The target is prefoldin subunit alpha from Candidatus Aenigmatarchaeota archaeon; the sequence shown may be one domain of it.

Target sequence: MADKKELQEKALAYRILESRLEPMSKQRDLLLQRMAEIESTLESINELRRNKDEVLFPLGSTAYTFGKITSNKMIVEIGAGVALEKTPEEAAKILEERKNEVEDVIRKIQDQMVETANRLEILAPELESMVEGHENLEGG

The starting binder is an antibody Fv, numbered sequentially along each chain: VH: EVQLVESGGGLVKPGGSLKLSCAASGFFFSFYHMSWVRQTPEKRLEWVAMIYSYDSSTYYPDSVKGRFTISRDNAKNTLYLQMSSLRSEDTAMYYCARVRQLYIFNYWGQGTLVTVSA VL: DIQMTQSPASQSASLGESVTITCLASQTILNQVAWYQQKPGKSPQLLIYAATKRADGVPSRFSGSGSGTKFSFKISSLQAEDFVSYYCQQYVSTFSTFGGGTKLEIK

Modelled complex:
């Protein structure tokens, strides 16, 4: 009686902890995608900072054209439909700061996931032993 | 002792289908995320599918998404990989792996070879 | 996808020497890197996780370091069984990726 109730309580705890990981994992993956987008934009800015006279512009599907950059200024969207005119250096600085902010959030989520995972690592062998013992009793 | 035994590999023509199985023992299968990882002839390791223990959510890289389906039967302690629209680049040794929490592969099977050749 | 660039692709060394293998990530992966050993004809085996932590039963001659985007794996005092292949893995994302591998050969 008590052993079966203890087993059910620990199995529930395991499932609750495991279920907390999925939302955190999804949030982290979205932020990692945002990080990749920021990095791609920074690479493009650095390419433009090398002052190429002619660059390749995609038109769509499989077609491209050549064009020249006519301004040393860029438009950076900062949210809520607002955009600012910035130099490449200023735009890169804004994006680097944004990258650091996203990384900090990812780190906090990952720390929480690690803590949860460590608790699961302790519970898993305990539950496996308890379930094996219960099966022997019920089978016998 | 944890054991993972893959089966179902073989020779198949491009565009064909194949279903891999992985028999698990020595642990409570339903508690663990499970994964398929492949190793190409060039010895590159590529993750190809994951299935969660909790809700059986599935995840795939773009290289196989839409062509491969991972599934599990917890009552039989068995993991599956249904492969379709096979291409020559899918030729690899396919390993079944138990996922340590946070997506580390701490137990691997011996692998089953899939060869896609005309 | 997060790319893992592993170098060198191969490395020669003598018994008792130390070697270092490097992986570069295309974006930060915090400390979420693992290192695997693969003996010929065998599946990979986990050696290091969380950049620096040895898996159970792994000898202390294996160590890892790094954070962010640059990670190193070191084998001190090489033994005969260490001349096999090694792989890094990022696991910061559900969409995990591996480095290209390093084959360690005896001189």
């Amino acid at each position: 009686m008590a052993d079966k109730k203890e087993l059910q309580e620990k199995a529930l705890a395991y499932r609750i902890l495991e279920s907390r990981l999925e939302p955190m994992s999804k949030q982290r993956d979205l932020l990692l995608q945002r990080m990749a987008e920021i990095e791609s934009t920074l690479e493009s800015i650095n390419e433009l900072r090398r002052n190429k006279d002619e660059v390749l512009f995609p038109l769509g599907s499989t077609a491209y054209t050549f064009g020249k950059i006519t301004s040393n200024k860029m438009i950076v969207e900062i949210g809520a439909g607002v955009a600012l005119e910035k130099t490449p250096e200023e735009a890169a600085k804004i994006l680097e700061e944004r990258k650091n902010e996203v990384e900090d959030v990812i780190r906090k989520i990952q720390d929480q996931m690690v803590e949860t995972a460590n608790r699961l690592e302790i519970l898993a062998p305990e539950l496996e032993s308890m379930v094996e013992g219960h099966e022997n009793l019920e089978g016998g | 002792e944890v054991q993972l035994v893959e089966s179902g590999g073989g020779l198949v023509k491009p565009g064909g289908s194949l279903k891999l199985s992985c028999a698990a023992s020595g642990f409570f299968f339903s508690f663990y995320h499970m994964s398929w990882v492949r190793q190409t002839p060039e010895k590159r390791l590529e993750w190809v599918a994951m299935i969660y223990s909790y809700d059986s959510s599935t995840y795939y890289p773009d290289s196989v998404k839409g062509r491969f389906t991972i599934s599990r039967d917890n009552a039989k302690n068995t993991l599956y990989l249904q492969m379709s629209s096979l291409r020559s680049e899918d030729t690899a040794m396919y390993y079944c792996a138990r996922v340590r929490q946070l997506y580390i592969f701490n137990y691997w099977g011996q692998g089953t070879l899939v060869t896609v050749s005309a | 996808d997060i790319q893992m660039t592993q170098s060198p692709a191969s490395q020669s060394a003598s018994l008792g020497e130390s070697v270092t293998i490097t992986c570069l990530a295309s974006q930060t992966i915090l400390n979420q890197v693992a290192w695997y050993q693969q003996k010929p004809g065998k599946s990979p085996q986990l050696l290091i996780y969380a950049a620096t932590k040895r898996a159970d039963g792994v000898p202390s001659r294996f160590s890892g370091s790094g954070s962010g985007t640059k990670f190193s794996f070191k084998i001190s005092s090489l033994q005969a069984e260490d001349f096999v292949s090694y792989y890094c893995q990022q696991y910061v994302s559900t969409f995990s990726t591996f480095g290209g591998g390093t084959k360690l050969e005896i001189k």

Every structure here is a computed model, and every statement about binding is inferred from such models; nothing was measured.

## Trial 1: light-chain Gln27

The first variant puts tryptophan in place of light-chain Gln27, in CDR-L1. The glutamine side chain hydrogen-bonds to the backbone of target Leu32.

This variant is predicted to bind far worse than the starting design, which stays the best so far. The model no longer places the two partners with confidence, so there are no new contacts to read. Tryptophan's bulk may be hard to fit here, but that is only an inference.

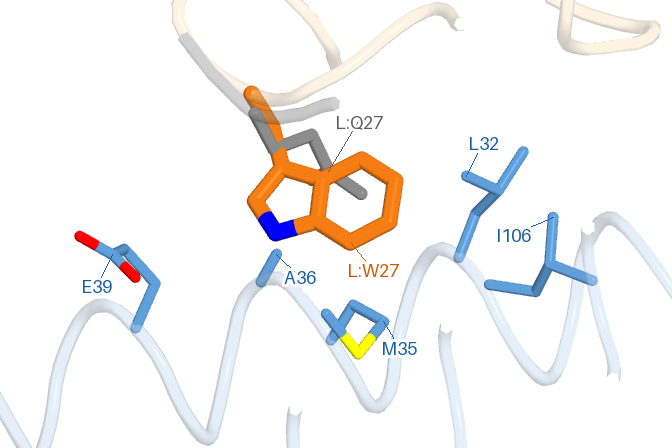
Tryptophan in place of light-chain Gln27: old side chain gray, new one orange, and target Leu32, Met35, Ala36, Glu39 and Ile106 blue. Only one of the repeated predictions is pictured each time, with dashes for its possible hydrogen bonds; only those that persist from model to model count as bonds in the text.

## Trial 2: heavy-chain Phe28

Leucine replaces heavy-chain Phe28 in CDR-H1, where the phenylalanine ring rests against target Glu128 and Val131.

The variant is predicted to bind better, and leucine is carried forward. Leu28 keeps both neighbors, adds target Leu127, and makes a backbone hydrogen bond to Glu128. A likely reason is that a smaller greasy side chain suits this partly hydrophobic patch.

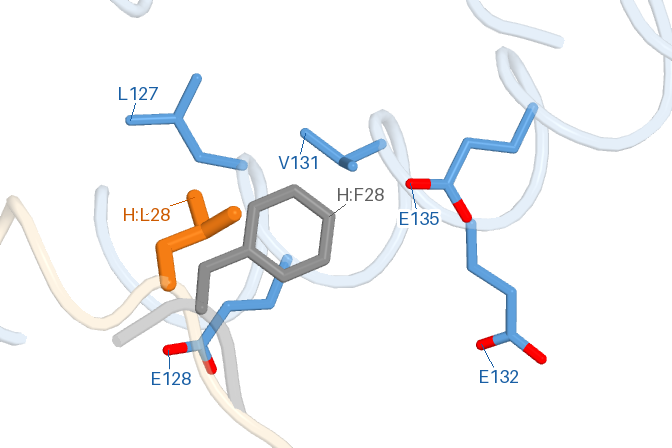
Leucine in place of heavy-chain Phe28, near target Leu127, Glu128, Val131, Glu132 and Glu135.

## Trial 3: heavy-chain Gln101

Here glycine takes the place of heavy-chain Gln101, in CDR-H3. The glutamine hydrogen-bonds to target Tyr14 and lies against Leu120.

Predicted binding is far worse, so Gln101 stays. Glycine offers only a backbone hydrogen bond to target Glu121. With no side chain, it can replace neither the polar contact nor the packing, which probably explains the loss.

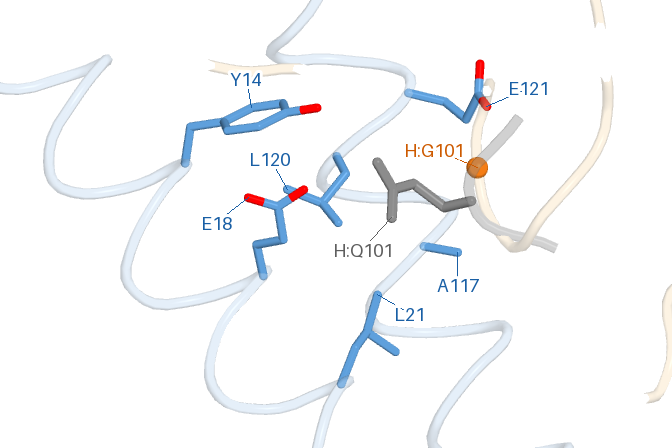
Glycine in place of heavy-chain Gln101, near target Tyr14, Glu18, Leu21, Ala117, Leu120 and Glu121.

## Trial 4: light-chain Val92

Isoleucine replaces light-chain Val92 in CDR-L3. Valine packs against target Leu32, while its backbone hydrogen-bonds to Arg28.

Better binding is predicted, and isoleucine joins the best design so far. The backbone bond remains, and the side chain now reaches Arg28 and Gln110 as well as Leu32. Light-chain Gln27 also gains contact with target Met35. The extra carbon plausibly fills space that valine leaves open.

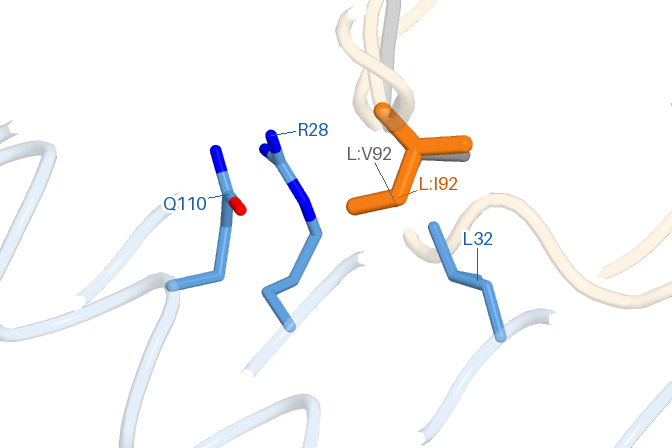
Isoleucine in place of light-chain Val92, near target Arg28, Leu32 and Gln110.

## Trial 5: heavy-chain Asn106

Glutamine replaces heavy-chain Asn106. Although it belongs to CDR-H3, the asparagine has no steady contact with the target.

The variant is predicted to bind about as well as the best design so far, which is kept. Gln106 makes no steady contact either, though heavy-chain Ser30 gains a hydrogen bond to target Arg15. A small change between two polar residues away from the target would be expected to matter little.

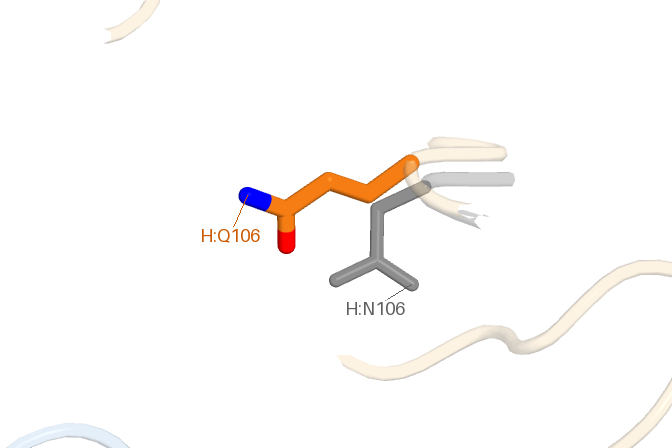
Glutamine in place of heavy-chain Asn106, with no target residue close enough to be drawn.

## Trial 6: heavy-chain Phe31, Ser57 and Leu102, light-chain Thr94

Four substitutions come together: glutamate in place of heavy-chain Phe31, lysine in place of heavy-chain Ser57, valine in place of heavy-chain Leu102, and serine in place of light-chain Thr94. Phe31 packs on target Tyr14 and Leu127 and makes a backbone hydrogen bond to Tyr14. Ser57 only grazes Glu22. Leu102 sits against Met113, Val114 and Ala117, and Thr94 hydrogen-bonds to Ser25, Arg28 and Asp29.

Binding is predicted to be far worse, and none of the four is kept. The complex has no reliable modelled arrangement, so the cause cannot be traced to one substitution. Placing a charge where Phe31 met a largely hydrophobic surface is one plausible contributor.

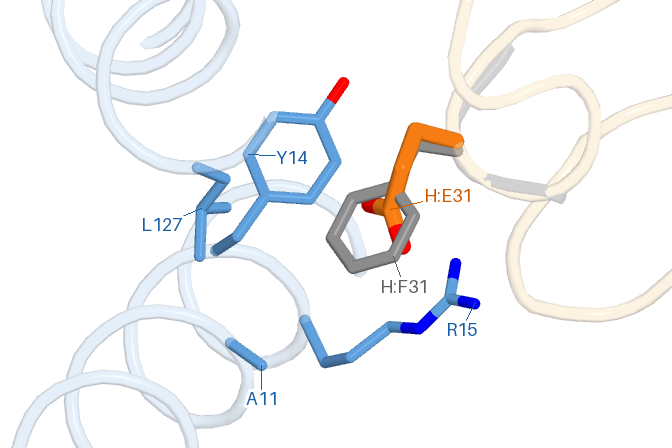
Glutamate in place of heavy-chain Phe31, laid onto the earlier design's pose, near target Ala11, Tyr14, Arg15 and Leu127.

## Trial 7: heavy-chain Phe27, Tyr54, Tyr59 and Arg100

This variant combines leucine in place of Phe27, glutamate in place of Tyr54, tryptophan in place of Tyr59 and phenylalanine in place of Arg100, all in the heavy chain. Phe27 has slight contact with target Glu128, and Tyr59 with Glu22 and Lys26. Tyr54 packs on Glu18 and Ser19; Arg100 forms a salt bridge with Glu121.

The set is predicted to bind worse, and the best design so far is unchanged. Glu54 touches Arg15 but brings its negative charge close to Glu18. Trp59 packs on Lys26, while Phe100 keeps contact with Glu121 without the salt bridge. The like charges may hurt, though the trial cannot separate the four effects.

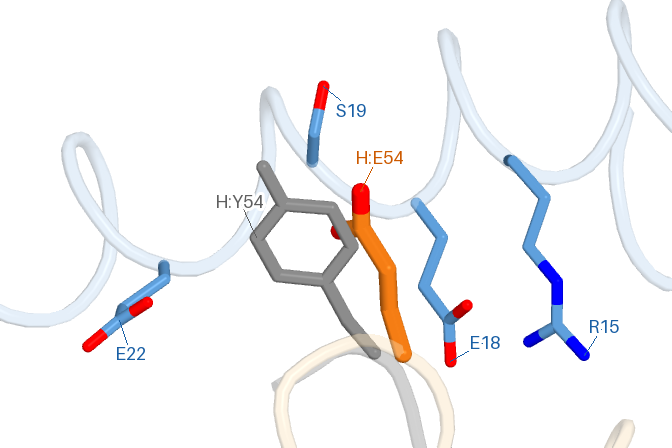
Glutamate in place of heavy-chain Tyr54, near target Arg15, Glu18, Ser19 and Glu22.

## Trial 8: heavy-chain Ser57, Arg100 and Leu102, light-chain Leu30

Alanine replaces heavy-chain Ser57, lysine replaces heavy-chain Arg100, glycine replaces heavy-chain Leu102, and tryptophan replaces light-chain Leu30. Before the change, Ser57 scarcely meets target Glu22, Arg100 pairs with Glu121, Leu102 packs on Met113, Val114 and Ala117, and Leu30 packs on Ile106, Arg107 and Gln110.

A far worse binder is predicted, so all four are dropped. Lys100 keeps the salt bridge, and Trp30 still packs, now on Met35, Glu103 and Ile106. Gly102 has no steady contact. Losing that hydrophobic side chain is the clearest deficit, but the variant does not isolate it.

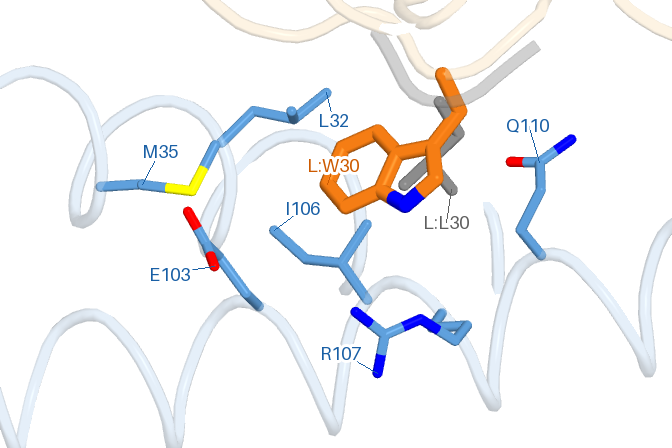
Tryptophan in place of light-chain Leu30, near target Leu32, Met35, Glu103, Ile106, Arg107 and Gln110.

## Trial 9: heavy-chain Tyr32, Tyr54, Asp55 and Arg100

Four heavy-chain substitutions are made: arginine in place of Tyr32, methionine in place of Tyr54, serine in place of Asp55 and asparagine in place of Arg100. Tyr32 hydrogen-bonds to target Glu128, Tyr54 packs on Glu18 and Ser19, Asp55 holds a negative charge close to Glu22, and Arg100 forms its salt bridge with Glu121.

Together they are predicted to bind better, and all four are carried forward. Arg32 forms a salt bridge with Glu128, Met54 packs on Arg15, and Ser55 hydrogen-bonds to Glu22. Asn100 has no steady contact. Better charge matching at 32 and 55 may outweigh the lost salt bridge, but the credit belongs to the set.

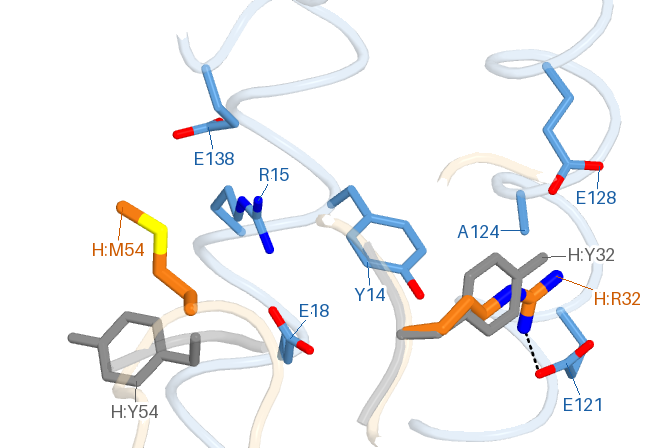
Methionine in place of heavy-chain Tyr54 and arginine in place of Tyr32, near target Tyr14, Arg15, Glu18, Glu121, Ala124, Glu128 and Glu138.

## Trial 10: heavy-chain Ser55

Lysine replaces heavy-chain Ser55 in CDR-H2, where serine hydrogen-bonds to target Glu22.

Predicted binding is about the same, and serine stays. Lys55 makes no steady contact, despite carrying a charge opposite to that of Glu22. A long, flexible side chain may simply remain in solvent.

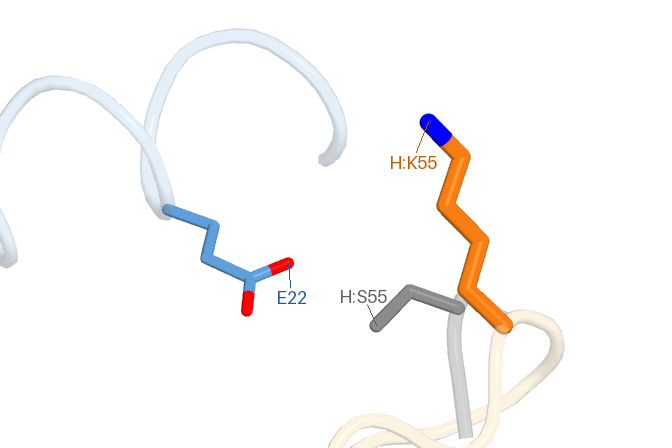
Lysine in place of heavy-chain Ser55, near target Glu22.

## Trial 11: light-chain Gln27

Position 27 of the light chain returns, this time with arginine in place of Gln27. The glutamine hydrogen-bonds to the backbone of target Leu32 and packs on Ala36.

The variant is predicted to bind about equally well, so glutamine is retained. Arg27 gives up the hydrogen bond but keeps Ala36 and adds Glu39. Attraction between opposite charges may offset the loss.

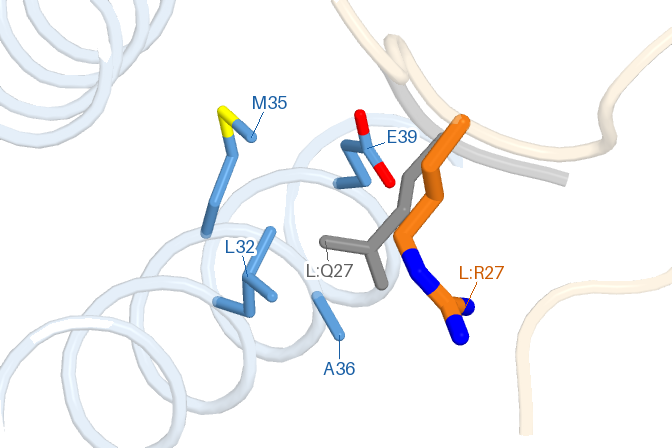
Arginine in place of light-chain Gln27, near target Leu32, Met35, Ala36 and Glu39.

## Trial 12: heavy-chain Tyr52

Tryptophan stands in place of heavy-chain Tyr52, a CDR-H2 residue that packs on target Glu22.

No clear change in binding is predicted, and tyrosine remains. Trp52 still packs on Glu22 and also reaches Leu21, while light-chain Leu30 loses Ile106. One large aromatic ring appears to do much the same job as the other.

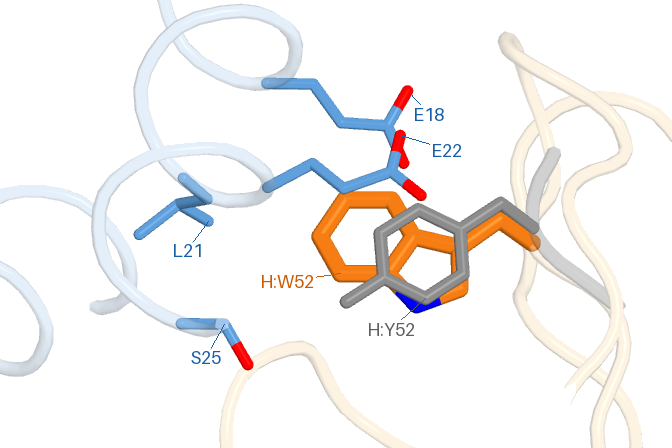
Tryptophan in place of heavy-chain Tyr52, near target Glu18, Leu21, Glu22 and Ser25.

## Trial 13: light-chain Leu30

Phenylalanine replaces light-chain Leu30 in CDR-L1. Leucine packs on target Glu103, Ile106, Arg107 and Gln110.

The variant is predicted to bind about as well as before, and Leu30 is kept. Phe30 holds all but Gln110, so one hydrophobic side chain seems able to stand in for the other.

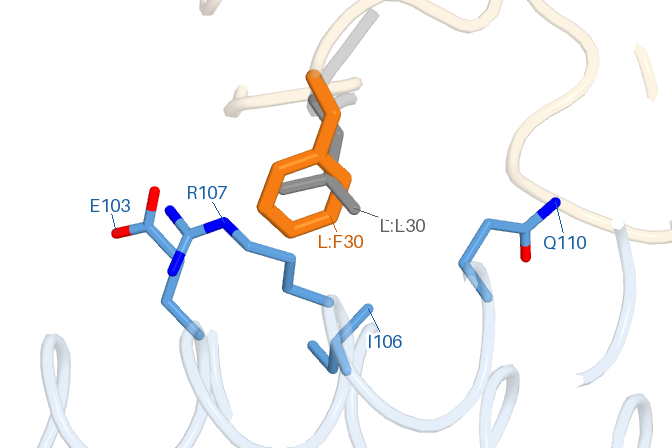
Phenylalanine in place of light-chain Leu30, near target Glu103, Ile106, Arg107 and Gln110.

## Trial 14: heavy-chain Tyr59

Asparagine takes the place of heavy-chain Tyr59, in CDR-H2, where tyrosine hydrogen-bonds to target Glu22.

Binding is predicted to be about the same; tyrosine stays. Asn59 has no steady contact, perhaps because it is shorter. The lost bond seems to carry little weight.

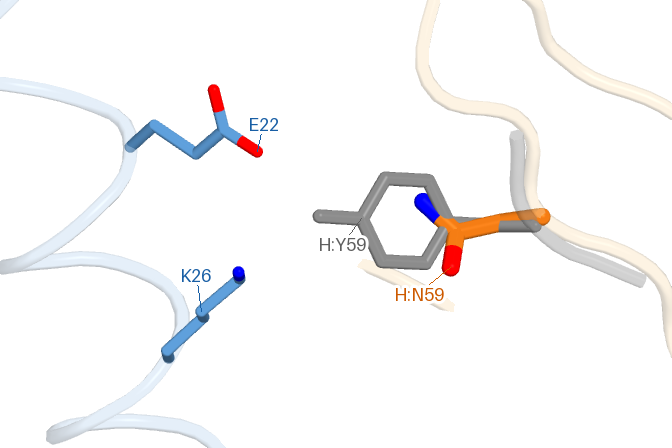
Asparagine in place of heavy-chain Tyr59, near target Glu22 and Lys26.

## Trial 15: heavy-chain Tyr52, Ser53 and Tyr103, light-chain Gln32

This variant has tryptophan in place of heavy-chain Tyr52, glycine in place of heavy-chain Ser53, asparagine in place of heavy-chain Tyr103 and tryptophan in place of light-chain Gln32. Tyr52 packs on target Glu22, Ser53 hydrogen-bonds to Glu18, Tyr103 hydrogen-bonds to Ser25, and Gln32 bonds to and packs on Gln110.

Overall, predicted binding hardly moves, and the best design so far stands. Trp52 gains Glu18 and Leu21, and Trp32 gains Val114. Gly53 and Asn103 lose their hydrogen bonds. Added aromatic packing may balance the lost polar contacts.

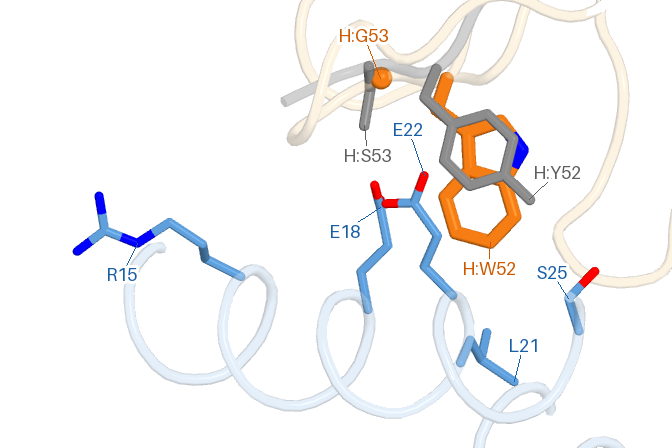
Tryptophan in place of heavy-chain Tyr52 and glycine in place of Ser53, near target Arg15, Glu18, Leu21, Glu22 and Ser25.

## Trial 16: heavy-chain Phe31, light-chain Thr28, Leu30 and Thr94

Tryptophan replaces heavy-chain Phe31, while the light chain takes lysine in place of Thr28, serine in place of Leu30 and glutamate in place of Thr94. Phe31 packs on target Ala11, Tyr14, Arg15 and Leu127; Thr28 on Glu103; Leu30 on Glu103, Ile106, Arg107 and Gln110. Thr94 hydrogen-bonds to Arg28 and Asp29.

The combination is predicted to bind far worse, and nothing is carried forward. Trp31 keeps most of its contacts, but Ser30 makes none that are steady, and Glu94 sits near the like charge of Asp29. The light-chain losses look the more harmful, though they cannot be ranked.

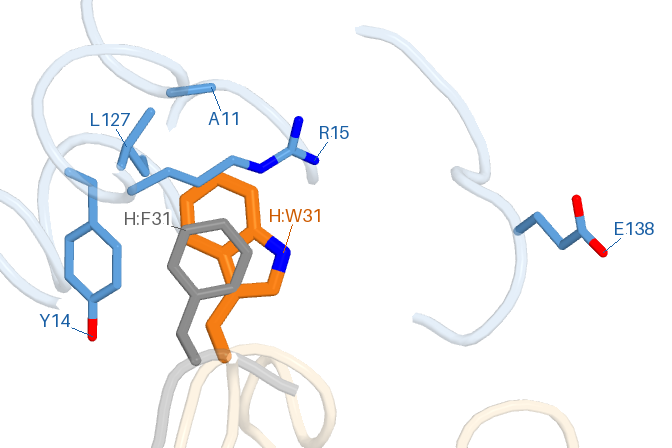
Tryptophan in place of heavy-chain Phe31, near target Ala11, Tyr14, Arg15, Leu127 and Glu138.

## Trial 17: heavy-chain Ser57

Valine replaces heavy-chain Ser57, which now hydrogen-bonds to target Glu22 from CDR-H2.

The prediction is again about the same, and serine stays. Val57 packs on Glu22 but cannot hydrogen-bond through its side chain; the bonds from heavy-chain Ser55 and Tyr59 disappear too. Packing may partly compensate.

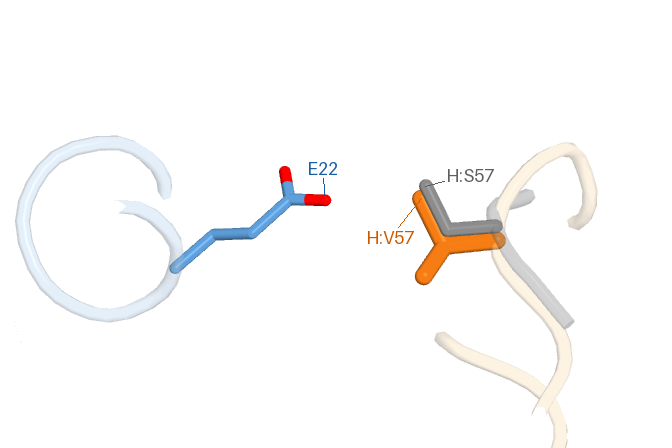
Valine in place of heavy-chain Ser57, near target Glu22.

The overall best is therefore the Trial 9 variant, which also carries the leucine and isoleucine from Trials 2 and 4. It is predicted to bind far better than the starting design.

Final design: VH: EVQLVESGGGLVKPGGSLKLSCAASGFLFSFRHMSWVRQTPEKRLEWVAMIYSMSSSTYYPDSVKGRFTISRDNAKNTLYLQMSSLRSEDTAMYYCARVNQLYIFNYWGQGTLVTVSA VL: DIQMTQSPASQSASLGESVTITCLASQTILNQVAWYQQKPGKSPQLLIYAATKRADGVPSRFSGSGSGTKFSFKISSLQAEDFVSYYCQQYISTFSTFGGGTKLEIK

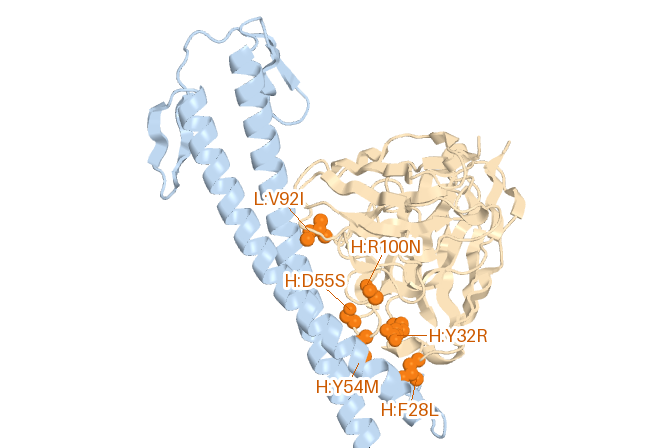
The whole final complex, with the target pale blue, the binder pale orange and the side chains that differ from the start shown as orange spheres.

## What this target wants from a binder

The predictions favor a binder that matches a helical surface of greasy patches bordered by charge. In the heavy chain, Gln101 is the best-supported position: it needs a side chain that can both hydrogen-bond and pack, and glycine fails there. Position 28 favors leucine over phenylalanine. Leu102 and Phe31 fill hydrophobic areas and are best kept, although their replacements were tried only in groups.

In the light chain, position 92 favors isoleucine over valine. Position 30 accepts leucine or phenylalanine; serine appears only in a failing group. Thr94, bonded to Arg28 and Asp29, is also safer kept, with the same doubt. Position 27 tolerates glutamine or arginine but not tryptophan.

Near target Glu18, Glu22 and Glu128, the predictions favor positive or neutral polar side chains over negative ones. Arg32 and Ser55 fit that pattern, but their benefit came as part of a set. Extra positive charge is no guarantee, since lysine at 55 adds nothing. Heavy-chain positions 52, 57 and 59 each tolerate a single substitution, so the contacts around Glu22 look individually replaceable. What to avoid is stripping side chains from the hydrophobic center, or placing negative charge beside the target's acidic residues.